# Editing a nanobody against rat cystatin-12

The starting design was a nanobody (VHH) whose first two binding loops, CDR1 and CDR2, lay across a helix of its target, rat cystatin-12.

Target sequence: KFIEIDKNEEEFAMSMEHVLFHFNENQNDDFAYKFLRVRRSLRKKYTQKYLVDLEMGRTLCGKYDEDIDNCPLQEGPGEKKVRCTYIVETRVWVTEFTILNSTCVQT

Starting design: QLQLVESGGGLVQPGGSLRLSCAASGFPFRKYYMAWVRQPHGKGLEYIAQISYYGGFKYYSDSVKGRFTISRDNAKNTLYLQMNSLKPEDTAMYYCAKSGGYGGLGGIYKGQGTQVTVSS

This is the structural model for those sequences.
Amino acid sequence: KFIEIDKNEEEFAMSMEHVLFHFNENQNDDFAYKFLRVRRSLRKKYTQKYLVDLEMGRTLCGKYDEDIDNCPLQEGPGEKKVRCTYIVETRVWVTEFTILNSTCVQT
Amino acid sequence: QLQLVESGGGLVQPGGSLRLSCAASGFPFRKYYMAWVRQPHGKGLEYIAQISYYGGFKYYSDSVKGRFTISRDNAKNTLYLQMNSLKPEDTAMYYCAKSGGYGGLGGIYKGQGTQVTVSS
């Protein structure tokens, strides 16, 4: 059973950055996407499996930059937003992440 | 060839500040968590700070929390440690480390180190 957790808990925050990193590494766009909001933040009870349901938007920054949260979003013709749901297993003690499932749609 | 080169150490009075740098090469730096570890003379390694891919997650040991700041510049393949309010107990050899999927200090790759000495 997945249960709701605080999105600011360390394990979830690490999972969130990992899935954002994974998205940016695997998409063909040269611009980095940044986090817009968390729709759902869940953990499977008694496990380290997290459901990360988030919205991301295309920024003006390149995808190899750091501190992308401070990058302006592209607006008008460059505007692009996606919603993705990830199931990720996170082992914080070894900084290891396994994406078990992912689904993304443009919004 | 994987290489980590630390710099910026030196002698400083208590309460002073230093900024350490670590130049990385030979691996895709941006794809790894990076860390600072230190070794006081005659003692074991202490894991003091870690930073994630974009810097969104930063971890600090209790001994340095609030005084030290880890940061990275992925475009320059460089890791930094800003050390403020230095104390004599911060005296140690400081190493930059690539986190390699093994927890703790075993199995990490570290450079040659840079010496930090805090004394009156």

All structures and binding changes here were predicted by computation, not observed. Numbering is sequential along each chain, with no antibody scheme.

Binder S52, Y54, G55 and G56 hydrogen-bonded to E17 on the target helix. Binder Y33, Y53, Y54 and F57 together covered a largely hydrophobic surface including target M14, L20, F21 and F97, while binder R30 formed a salt bridge with target E25. Each candidate was made from, and compared with, the best design so far, called the working design.

## 1. Y54G+G103A

Within the binder, Y54G+G103A decreased predicted affinity for the target. In CDR2, Y54 had rested against target E17, L20, F21 and I68 and hydrogen-bonded to N24, whereas G103 in CDR3 only grazed target W93. The candidate could not be placed reliably. Losing the aromatic ring was the likelier cause, though the edits were not separated. Both were dropped.

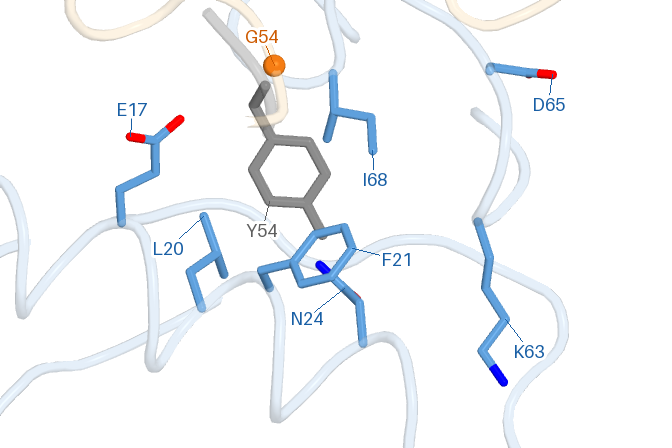
Y54G, with the old residue gray, the new one orange, and target residues including E17, L20, F21, N24 and I68 blue. Dashes in these pictures mark polar contacts in a single prediction; the text follows the consensus of the predictions, so the two can differ.

## 2. Q50T

Adding Q50T to the binder was expected to make binding weaker. Q50, at the base of CDR2, had only brushed target T95, and the variant had no dependable pose, so the contacts did not explain the loss. Glutamine may have helped support the neighbouring loops, and it stayed.

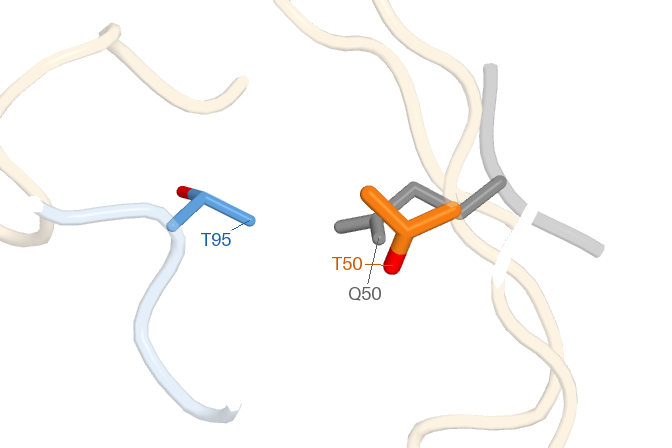
Q50T beside target T95.

## 3. K31H+G101I

Under K31H+G101I, modelled binding was essentially unaffected. In CDR1, H31 lay against target F21 as lysine had and added a hydrogen bond to target E25. In CDR3, I101 lost glycine's faint contact with target V94. Binder F57 shifted from target E10 toward A13 and E17, while the hydrogen bonds from binder Y54 to target N24 and binder G55 to target E17 disappeared. Gains and losses may have cancelled, and neither edit was kept.

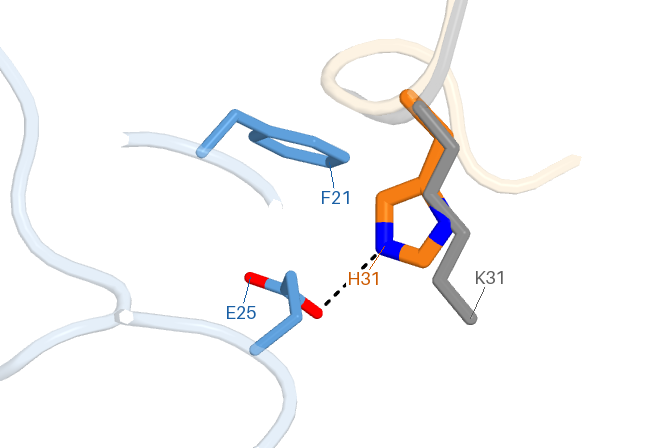
K31H beside target F21 and E25.

## 4. R30Y+Y53I

According to the prediction, the R30Y+Y53I variant bound worse than the working design. Binder R30 had paired with target E25 and leaned on Y64. Binder Y53 had packed against target H18 and F21, hydrogen-bonding to the histidine. No trustworthy pose emerged, but tyrosine cannot supply arginine's charge, and isoleucine has neither ring nor hydroxyl. Either loss could have been responsible, and the pair was discarded.

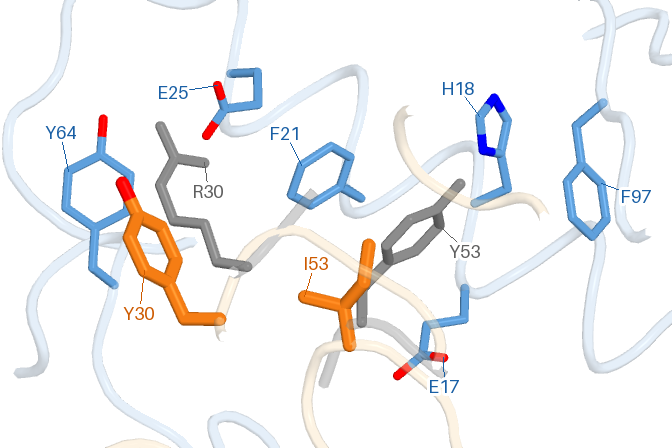
R30Y+Y53I among target residues including H18, F21, E25 and Y64.

## 5. K31H+G100V

The K31H+G100V edits slightly increased the binder's predicted affinity. H31 again kept the contact with target F21 and hydrogen-bonded to E25, while binder G55 lost its bond to target E17. CDR3 position 100 made no lasting target contact as either glycine or valine. The new hydrogen bond or a less flexible loop might have helped, but this candidate could not distinguish them. It became the working design.

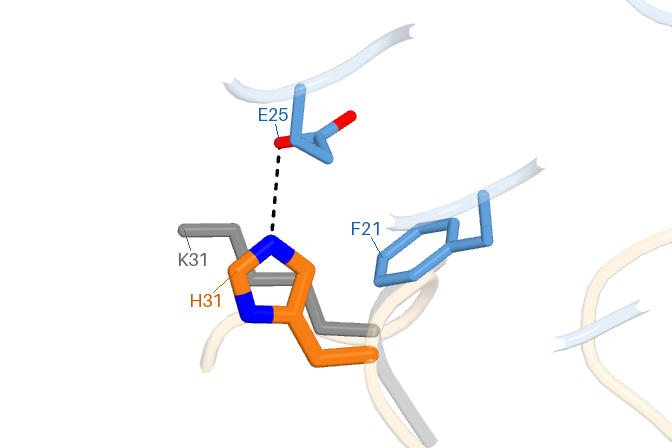
K31H with target F21 and E25.

## 6. G101S

Adding G101S was expected to leave binding about the same. Glycine had skimmed target V94, and serine extended this to W93 and T95, all lightly. Binder R72 and D73 picked up contacts with target E66, but packing was lost between binder Y33 and target F97, and between binder Y102 and target V94. The small polar side chain apparently just redistributed contacts and was not retained.

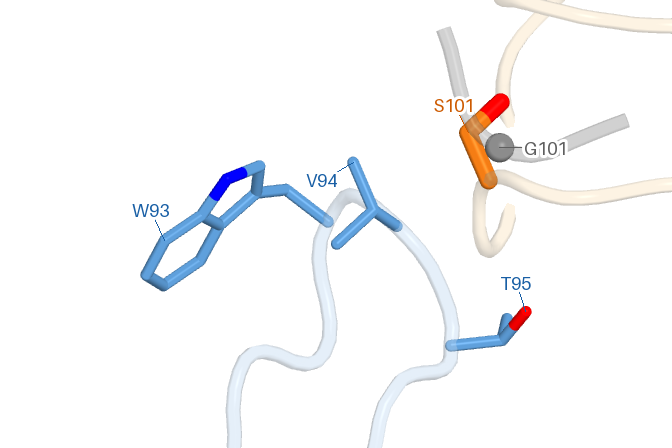
G101S near target W93, V94 and T95.

## 7. Y102L

Under Y102L, computed binding hardly changed. The CDR3 tyrosine had packed against target V94, whereas leucine made only glancing contact with target E10, M14, V92 and W93. Backbone hydrogen bonds appeared from binder G55 to target E17 and from binder A75 to target Y64. The ring seemed dispensable, but leucine offered no advantage and was not adopted.

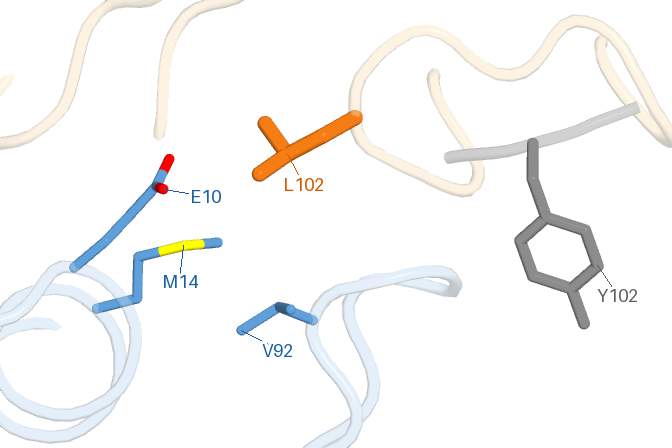
Y102L near target E10, M14 and V92, with the old binder overlaid on the new pose.

## 8. G56L

The G56L variant was predicted to bind better than the working design. G56 in CDR2 had offered a backbone hydrogen bond to target E17, and leucine instead packed against E17 and D69. Binder Y53 also settled against target E17 and binder N74 hydrogen-bonded to target E66, although binder Y102 left target V94.

Even acidic residues have nonpolar carbons that a leucine can cover, so the gain plausibly came from filling space that glycine had left empty. G56L was carried forward.

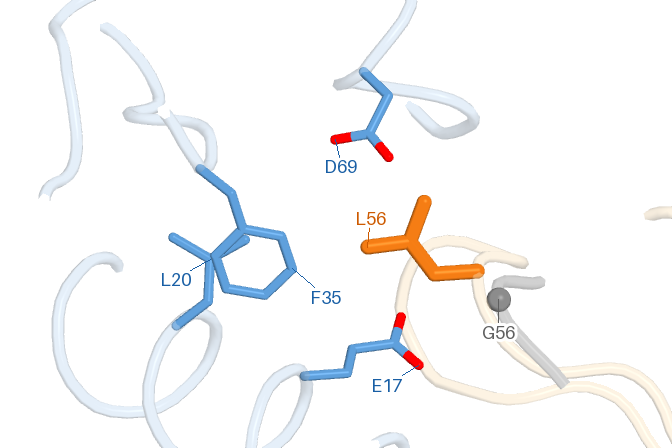
G56L among target E17, L20, F35 and D69.

## 9. Y102P

Within the binder, Y102P increased modelled affinity. By this stage Y102 had no stable target contact, and proline itself only grazed target W93. Its neighbour G103, however, gained a backbone-to-backbone hydrogen bond with that tryptophan. Proline restricts backbone rotation and may have held CDR3 in a shape suited to this pairing. The edit joined the working design.

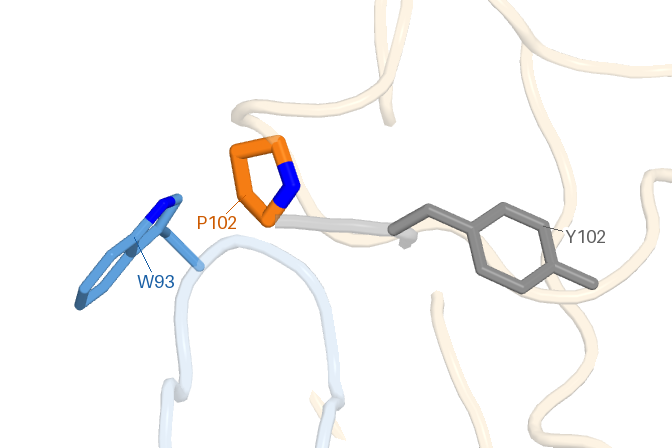
Y102P near target W93, with the old binder overlaid on the new pose.

## 10. G103R+G106P

Adding G103R+G106P was expected to make no real difference to binding. R103 formed a salt bridge with target E10 but gave up glycine's backbone bond to W93. CDR3 position 106 had no persistent target contact before or after. Among other shifts, binder V100 gained a backbone hydrogen bond to target T95, and binder Y33 came away from target F97. The exchange looked roughly even, and the edits were set aside.

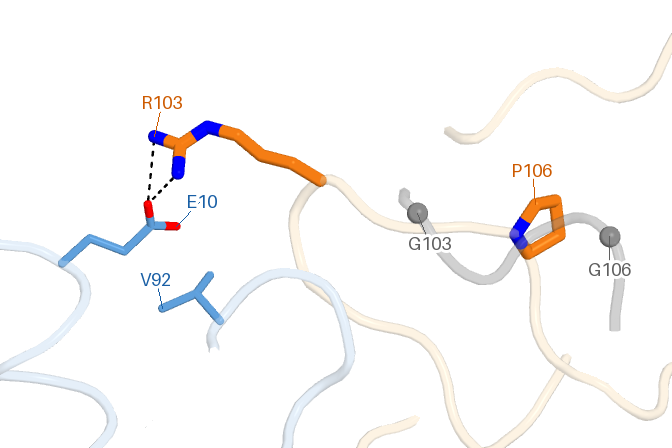
G103R+G106P with target E10 and V92, the old binder superimposed on the new pose.

## 11. G103R+G104S

Under G103R+G104S, predicted binding stayed about level. This time R103 reached target E10 while preserving the backbone bond to W93, though S104 lost glycine's light touch on that tryptophan. Binder R30 gained a salt bridge with target E66, while binder Y54 and N74 lost backbone bonds to target D67 and E66, respectively. Salt bridges often yield little because the charges must shed water to pair, which may have applied here. The working design was unchanged.

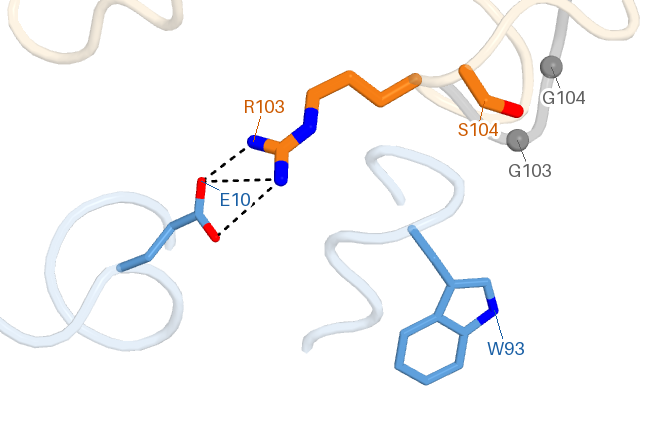
G103R+G104S with target E10 and W93, the old binder superimposed on the new pose.

## 12. G103F

According to the prediction, the G103F variant bound much like the working design. Phenylalanine packed against target W93 in place of the backbone hydrogen bond. Binder L56 reached target F35, but losses included the contacts of binder H31 with target E25 and binder Y33 with target F97. Aromatic packing apparently only made up for what was displaced, so glycine stayed.

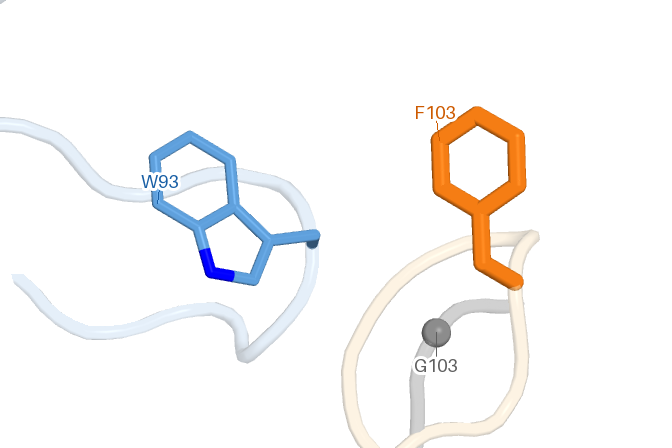
G103F beside target W93.

## 13. V100T

The V100T edit did not appreciably alter computed affinity. Valine had lightly touched target T95, and the similarly shaped but polar threonine brushed W93, V94 and T95. Binder S99 gained a backbone hydrogen bond to target T95 as binder G103 lost its own to target W93. Either branched side chain seemed acceptable at this peripheral site, and valine was kept.

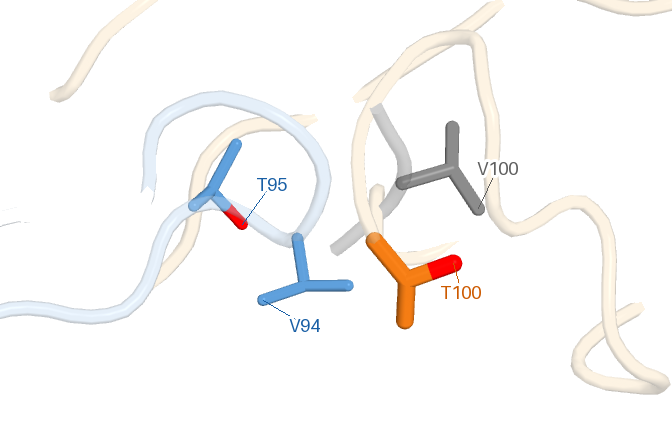
V100T near target V94 and T95.

## 14. Q50L+S52H

Adding Q50L+S52H was expected to make binding far weaker. L50 packed against target M14, replacing glutamine's marginal contact with T95. H52 kept a hydrogen bond to target E17, as serine had, and also pressed against M14 and E17. Other hydrogen bonds formed nearby, but binder L56 lost its packing on target E17, and binder H31 and Y54 lost their bonds to target E25 and D67.

The contacts alone did not explain so large a drop. Histidine may have crowded a site suited to serine, or glutamine's loss may have mattered, as Q50T suggested. Both edits were discarded.

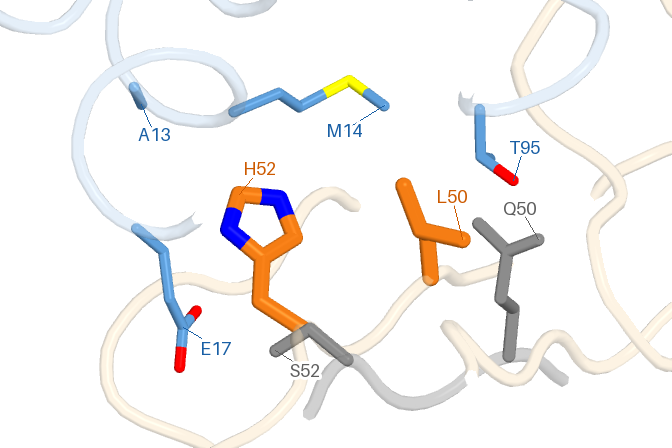
Q50L+S52H among target A13, M14, E17 and T95.

## 15. H31K

Under H31K, which restored the original lysine, modelled binding was essentially unaffected. K31 still lay against target F21 but lacked the hydrogen bond to E25. Binder N74 and A75 gained contacts with target E66, while binder Y54 lost its backbone bond to target D67. Histidine's hydrogen bond therefore seemed to matter little in this background. H31 remained.

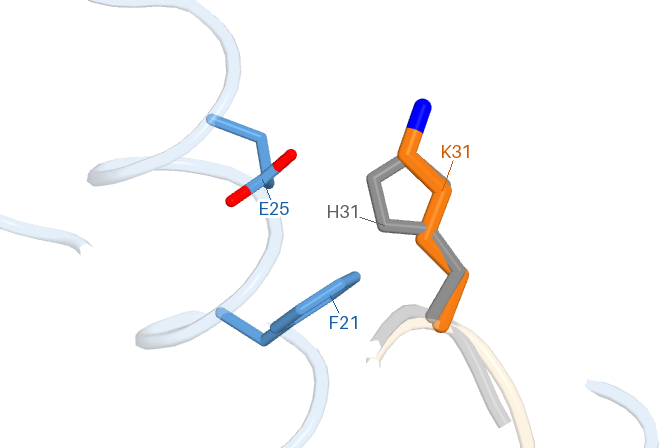
H31K beside target F21 and E25.

## The resulting design

The best design overall carried K31H+G56L+G100V+Y102P. It was predicted to bind far better than the start, with moderate confidence in the modelled interface.

Final design: QLQLVESGGGLVQPGGSLRLSCAASGFPFRHYYMAWVRQPHGKGLEYIAQISYYGLFKYYSDSVKGRFTISRDNAKNTLYLQMNSLKPEDTAMYYCAKSVGPGGLGGIYKGQGTQVTVSS

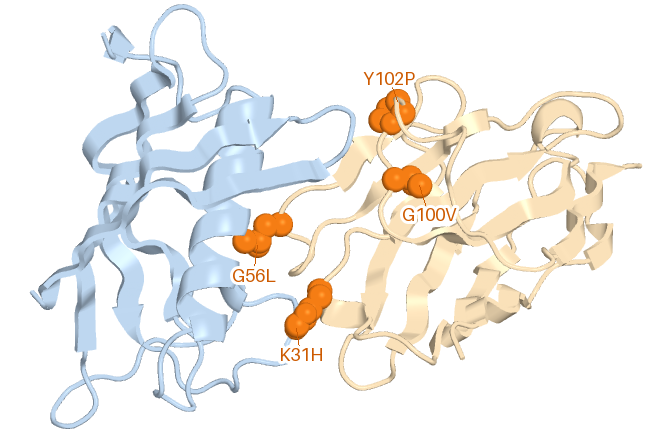
The whole final complex, with the target pale blue, the binder pale orange and the side chains that differ from the start as orange spheres.

## What the target wants from a binder

The predictions favored aromatic side chains at binder positions 33, 53, 54 and 57 over the target helix, a small hydrogen-bonding serine at 52 facing target E17, and arginine at 30 beside target E25. These were read from contacts and paired edits, without individual tests. The clearest predicted gains came from leucine at 56, covering target E17 and D69, and proline at 102, which probably shaped CDR3 near target W93.

Binder position 31 accepted histidine or lysine, and 100 accepted valine or threonine, while larger residues at 101 and 103 brought no evident benefit. The predictions argued against replacing Q50, especially together with a bulkier residue at 52, and against combinations that removed Y54, or R30 and Y53.